Fitting a helical minibinder to a streptococcal GFA family protein

How can a helix, whose backbone hydrogen bonds are mostly spent on itself, hold on to a surface of strands, loops and helical segments? Its side chains have to do the work, covering oily groups without stranding charged ones away from water. That was the problem posed by this site on a GFA family protein from Streptococcus.

The target had this sequence: MIKGSCLCGKVTYEVTELISPIVFCHCSFCRKASSTAFSANALVDLASFQLLSGQEALVIYESSPRKIRHYCKQCHSQLYHTKADMPGQLTLKLGTIDRCDQDLGKLERKHIHDEQTVPWLYSSKINI

The starting binder, 87 residues long, was: GSAVDRETRRVMRVIREVIRLVEEFARRNGMTEDTKASISALEKLLEKLERVLAIKDEEEKLTQLKRVEYPLKILLQIIEQNVRLSQ

Folding the sequences together gives this model.
């Protein structure tokens, strides 16, 4: 069981488990949407996702025709995004996790859109 | 029937109708992996609602019914987006 929340605690959720590798996305959309050097994401099954509180605080932003990002309107934390071509799944923002019974250390990690990695992230371009 | 049972059955009827419409769309436009995934996700919500009907405690039943509302809302948004993008 995974439980998480936004920064202010108004939006809370639970979900059964991550069902994909952990993905570190370096694309500029993800960087700007999270205000980070890269976003950390994984898929969850929508049918196992429960919004426990704060549905009224969730707002959306369609960052592209295929992707809708869901935020807390109070504190602006991004909780997850949905993609038009992946019904039945959410892409969970892993920084929102408060408690996780799944051993995430055993999941594969993947970096994507490496060509868009910011030049200041590493002291050496070879050490990724 | 309680009021929670009636609302649960109403939501189930809505989901069944959405499945029918998605299947009709697929007959006209071709069954895709997106369409198959949409139907599978809707069927999972139906199964969850069938379990909600079996809950004996009315407060717990209402709690579990309300927990389906957001996943359903999101799934319908994705399905609508898929239809919009295919036009």
């Amino acid at each position: 069981m995974i439980k998480g929340s936004c920064l202010c605690g108004k939006v809370t959720y639970e979900v059964t488990e991550l069902i994909s590798p952990i993905v570190f996305c370096h694309c500029s959309f993800c960087r700007k949407a999270s205000s980070t050097a890269f976003s950390a994401n994984a898929l969850v099954d929508l049918a196992s996702f429960q919004l426990l509180s704060g549905q009224e605080a969730l707002v959306i932003y369609e960052s592209s025709p295929r992707k809708i990002r869901h935020y807390c309107k109070q504190c602006h934390s991004q909780l997850y995004h949905t993609k038009a071509d992946m019904p039945g799944q959410l892409t969970l923002k892993l920084g929102t996790i408060d408690r996780c019974d799944q051993d995430l250390g055993k999941l594969e990690r993947k970096h994507i859109h490496d060509e868009q990695t910011v030049p200041w992230l590493y002291s050496s371009k070879i050490n990724i | 029937g309680s009021a929670v049972d009636r609302e649960t059955r109403r939501v189930m009827r809505v989901i069944r109708e959405v499945i029918r419409l998605v299947e009709e769309f697929a007959r006209r436009n071709g069954m895709t992996e997106d369409t198959k995934a949409s139907i599978s996700a809707l069927e999972k919500l139906l199964e969850k609602l069938e379990r909600v009907l079996a809950i004996k405690d009315e407060e717990e039943k209402l709690t579990q019914l309300k927990r389906v509302e957001y996943p359903l809302k999101i799934l319908l948004q994705i399905i609508e987006q898929n239809v919009r993008l295919s036009q």

Every verdict on binding came from a prediction of the interface, so structures and outcomes alike were computed, not measured.

The binder met the target with its second and third helices. Helix 2 lay against target D45, A47, D85 and P87, while helix 3 ran from target Q50, past L46, to the loop containing P65. Each candidate made one replacement in the current lead, the best design up to that point.

Binding was modelled first for V52I, which helped. Binder position 52, in helix 2, had no steady contact with the target as either valine or isoleucine. Elsewhere, target R66 gained a salt bridge to binder D34 and a contact with binder L85, so the benefit may have been indirect. This candidate became the current lead.

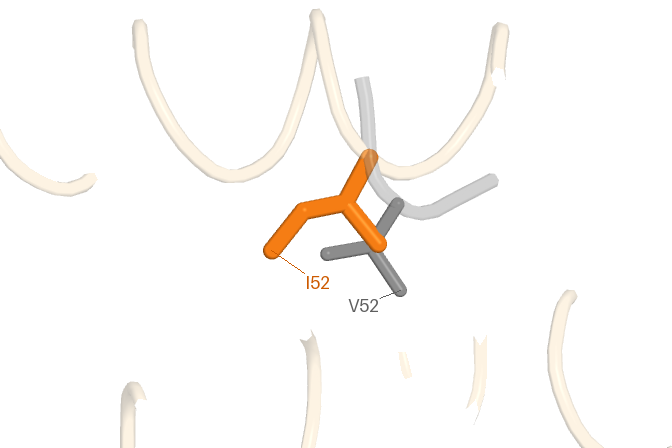
V52I, with the old side chain in gray and the new in orange; target residues, blue in other close-ups, were too distant to draw. Dashes in these pictures mark polar contacts in a single prediction; a bond that most other predictions lack is treated as absent in the text.

K73G was evaluated for its effect on binding, and the prediction was neutral. The helix 3 lysine had only grazed target Q55, so glycine probably had little to give up, and other contacts came and went. The lysine stayed.

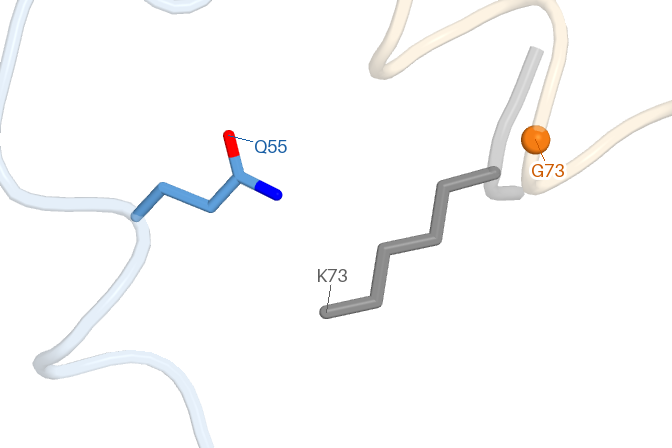
K73G beside target Q55.

Relative to the current lead, K44M weakened the predicted association. The lysine in helix 2 had formed a salt bridge with target D45, and with methionine the binder could not be placed reliably. Methionine has similar reach but no charge, which suggested that the ion pair mattered. K44 was retained.

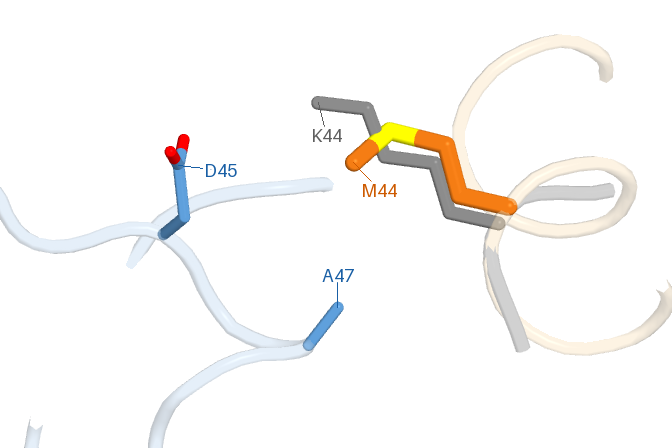
K44M with target D45 and A47.

Binding was computed for D34V, and the replacement helped. The helix 2 aspartate had paired with target R66 but also rested against target D85, another acid. Valine gave up the salt bridge and lay against both D85 and P87. It plausibly relieved charge repulsion while offering a nonpolar face to the proline ring, although contacts also shifted elsewhere. V34 joined I52 in the current lead.

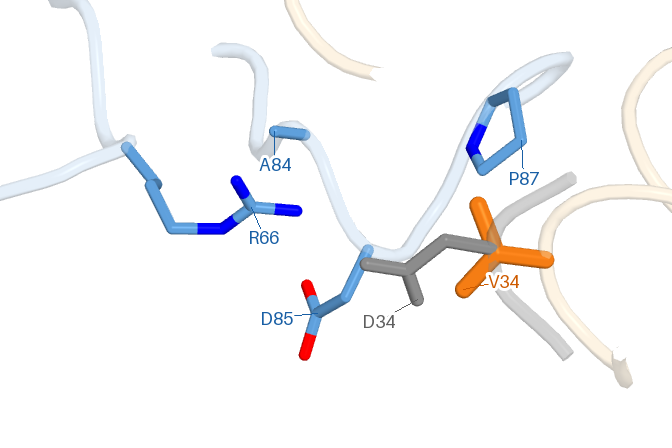
D34V among target R66, A84, D85 and P87.

For I74A, the predicted effect on binding was unfavorable. Isoleucine in helix 3 had nestled against target L46, which alanine could scarcely reach. Lost hydrophobic contact was the likely cost, and binder K44 and Q64 also lost contacts with target A47 and Q50, respectively. The candidate was dropped.

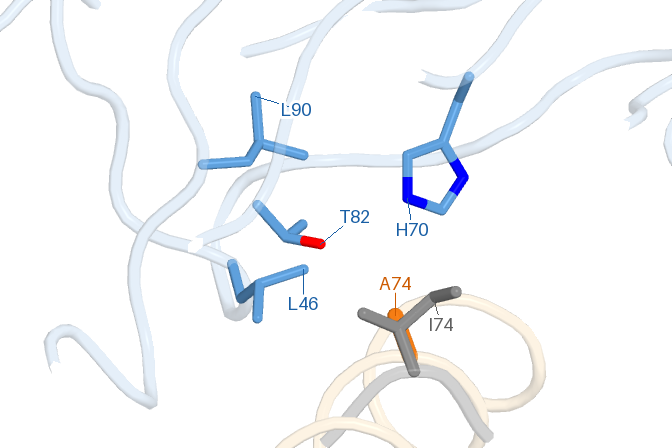
I74A with target L46, H70, T82 and L90.

Compared with the current lead, V34F weakened the modelled association. Phenylalanine touched target D85 and P87 just as valine had, but over in helix 3, binder I78 lost target T82 and binder L85 lost target R66. The bulky ring may have changed how the whole binder sat. Valine stayed.

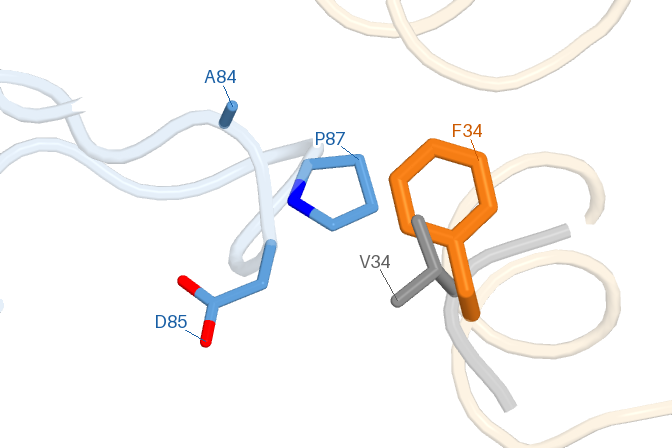
V34F with target A84, D85 and P87.

Binding was predicted for I74V, which neither helped nor hurt. Valine is a carbon shorter than isoleucine, yet it still rested on target L46, and that branched side chain apparently sufficed where alanine had not. The current lead kept I74.

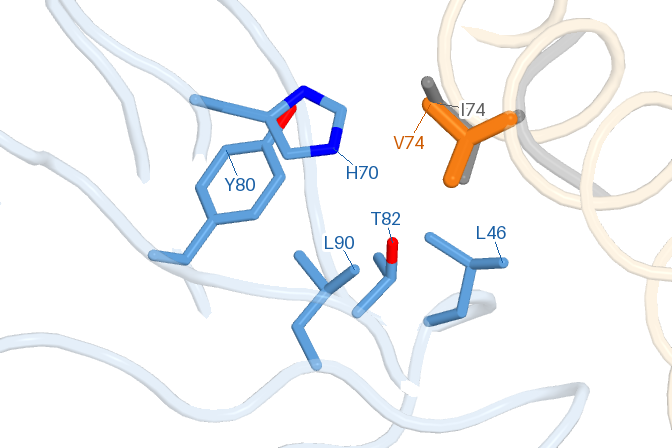
I74V with target L46, H70, Y80, T82 and L90.

Q81K was evaluated next, and the computed effect on binding was neutral. Glutamine, late in helix 3, had brushed target E62, R66 and A84, whereas lysine made a salt bridge with E62. An exposed ion pair often barely repays the cost of displacing water, which may have been the case here. It was not adopted.

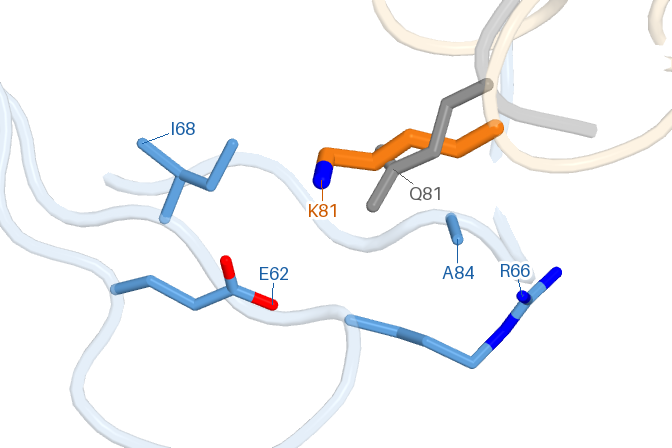
Q81K with target E62, R66, I68 and A84.

Relative to the current lead, S38M left the predicted association about the same. Methionine turned the helix 2 serine's glancing contact with target P87 into a fuller one. Meanwhile, target R66 gained a backbone hydrogen bond with binder Q81 and lost contact with binder L85, so the changes may have cancelled. Serine remained.

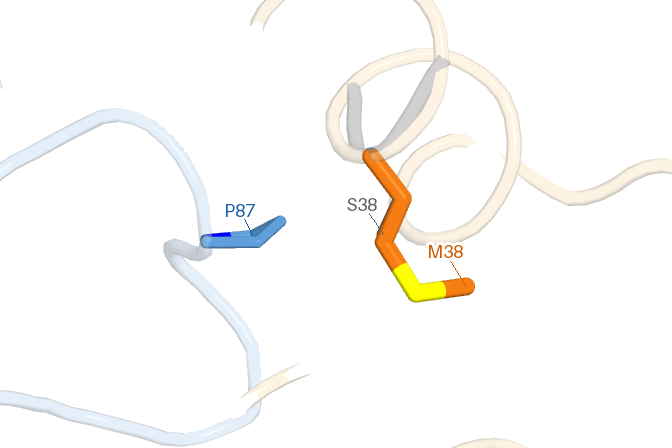
S38M beside target P87.

Binding was modelled for R67K, which brought neither gain nor loss. The helix 3 arginine had hydrogen-bonded to target Q50 and lain along Q50 and L52. Lysine still touched Q50 but traded the rest for a salt bridge with target E14. Either long, positive side chain seemed able to find a partner, and R67 was kept.

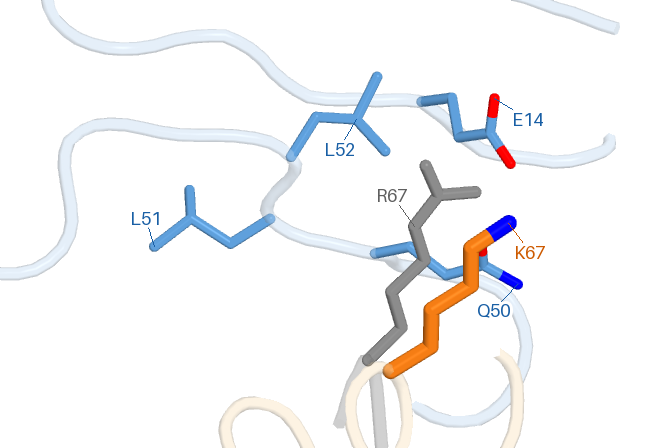
R67K with target E14, Q50, L51 and L52.

For Q81W, the prediction for binding was neutral. Where glutamine had made only light contact, tryptophan spread across target R66, K67, I68, K83 and A84. The contacts did not explain why this broader coverage earned nothing, and the current lead stood.

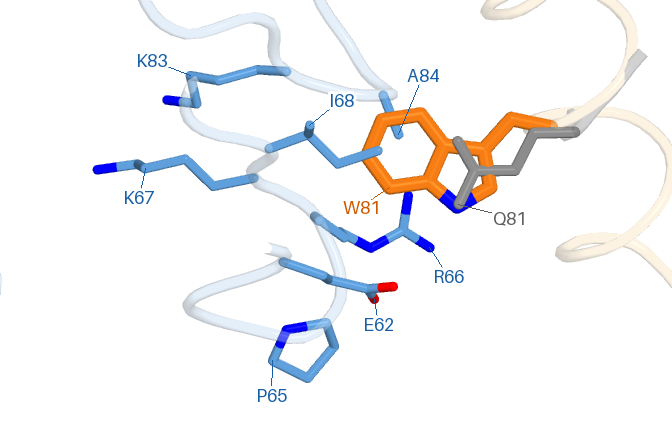
Q81W among target E62, P65, R66, K67, I68, K83 and A84.

Against the current lead, I74W weakened the computed association. Tryptophan left target L46 for I60, I68 and H70. Along the same helix, binder R67 lost its hydrogen bond to target Q50, and binder Y70 and I78 lost touch with target F49 and T82, respectively. With alanine apparently too small and tryptophan too large, position 74 seemed to need a medium side chain. Isoleucine stayed.

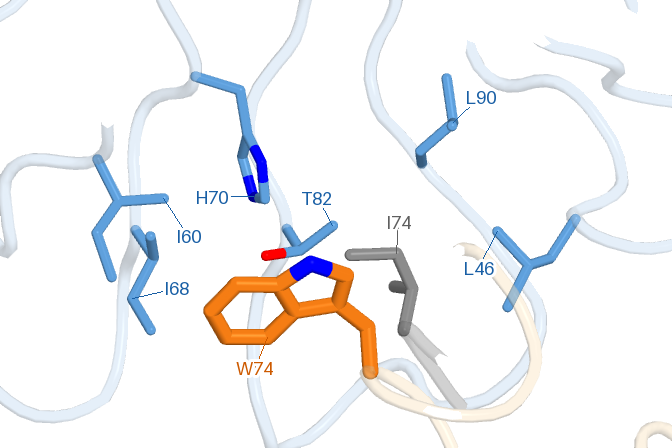
I74W with target L46, I60, I68, H70, T82 and L90.

Binding was predicted for P71N, which helped greatly. Proline, within helix 3, had leaned on target L46. Asparagine kept that contact and added hydrogen bonds to the backbone of target L46 and F49. Farther along, binder Q81 engaged target P65, I68 and A84, while some contacts with target A47, Q50 and L52 lapsed. The gain could have come from reaching the target more fully or from removing proline, which cannot donate a backbone hydrogen bond and tends to kink a helix. N71 was carried forward with I52 and V34.

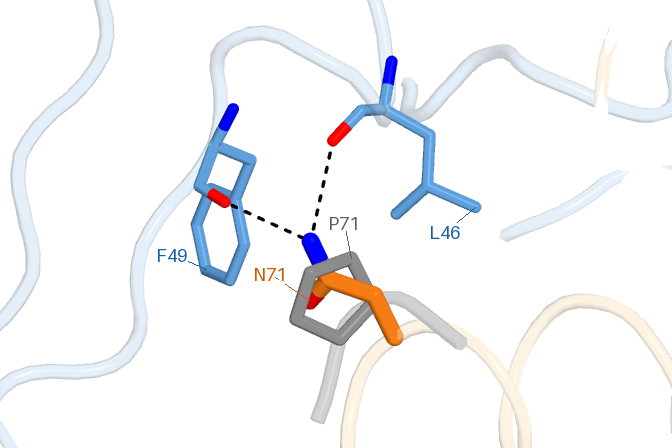
P71N with target L46 and F49.

N71L was then evaluated, and its predicted effect on binding was neutral. Leucine cannot make side-chain hydrogen bonds, but it settled against target L46 and F49, and binder L75 gained contact with L46. Asparagine's hydrogen bonds therefore looked replaceable. What the two residues shared was moderate size, reach to F49 and a backbone free of proline's constraint. Asparagine was retained.

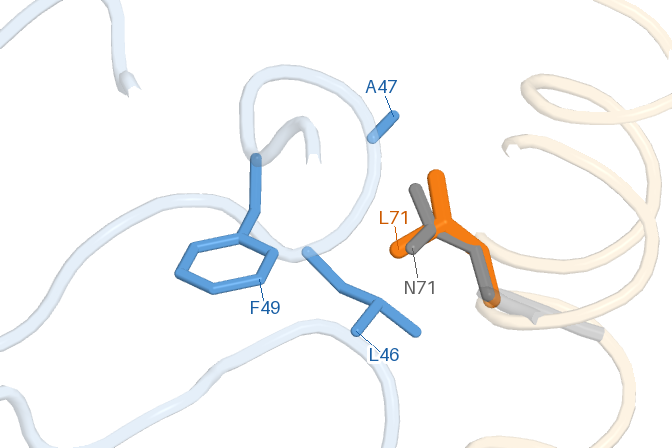
N71L with target L46, A47 and F49.

Relative to the current lead, Y70V did not appreciably alter the modelled association. The helix 3 tyrosine had covered target F49, L51, Q55 and L58 and hydrogen-bonded to Y80, while valine kept only L51 and Q55. Binder I74 now met target Y80, and binder N82 hydrogen-bonded to the backbone of target A84, perhaps making up the difference. Y70 stayed.

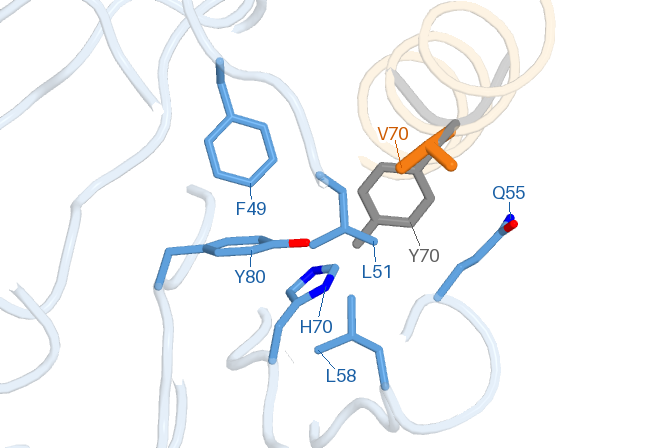
Y70V with target F49, L51, Q55, L58, H70 and Y80.

For N71W, the prediction for binding was strongly unfavorable. Asparagine had sat close to the backbone of target L46 and F49, and with tryptophan no trustworthy arrangement of the complex emerged. There were thus no new contacts to read, but the ring was probably too large for a space that accepted asparagine and leucine. The candidate was set aside.

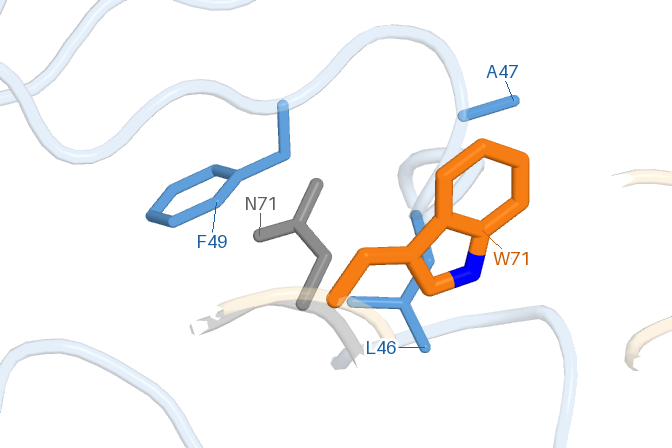
N71W with target L46, A47 and F49.

The best design overall carried D34V, V52I and P71N. Its interface was modelled with confidence, and it was predicted to bind far better than the starting binder.

Its sequence was: GSAVDRETRRVMRVIREVIRLVEEFARRNGMTEVTKASISALEKLLEKLERILAIKDEEEKLTQLKRVEYNLKILLQIIEQNVRLSQ

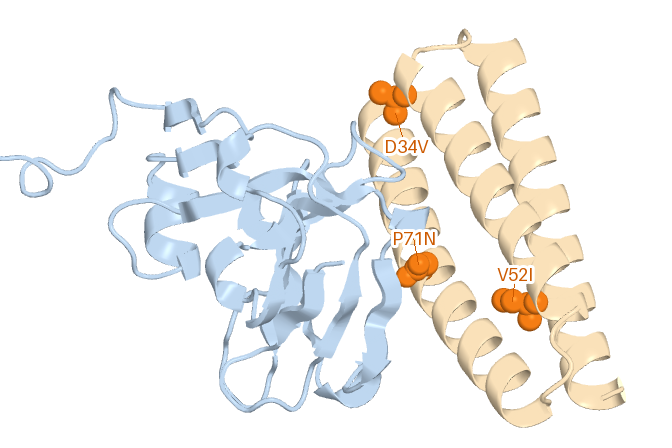
The final complex, with the target in pale blue, the binder in pale orange and the side chains from D34V, V52I and P71N as orange spheres.

So what did this target want from a binder? The predictions favored, above all, a medium side chain at binder position 71, facing target L46 and F49, where asparagine and leucine served about equally. They favored a compact nonpolar residue at 34 against target D85 and P87, and a positive lysine at 44 opposite target D45. Isoleucine or valine suited binder position 74, although that was tested with P71 still present, and I74 was not among the final design's steady contacts. Isoleucine at 52 seemed to help from outside the interface.

Binder positions 38, 67, 70, 73 and 81 tolerated the replacements tried, and extra contacts there brought no predicted gain. Binder A37, L75, I78, R84 and L85 also touched the target but were never varied. What the predictions advised against was proline or tryptophan at 71, aspartate or phenylalanine at 34, alanine or tryptophan at 74, and giving up the charge at 44.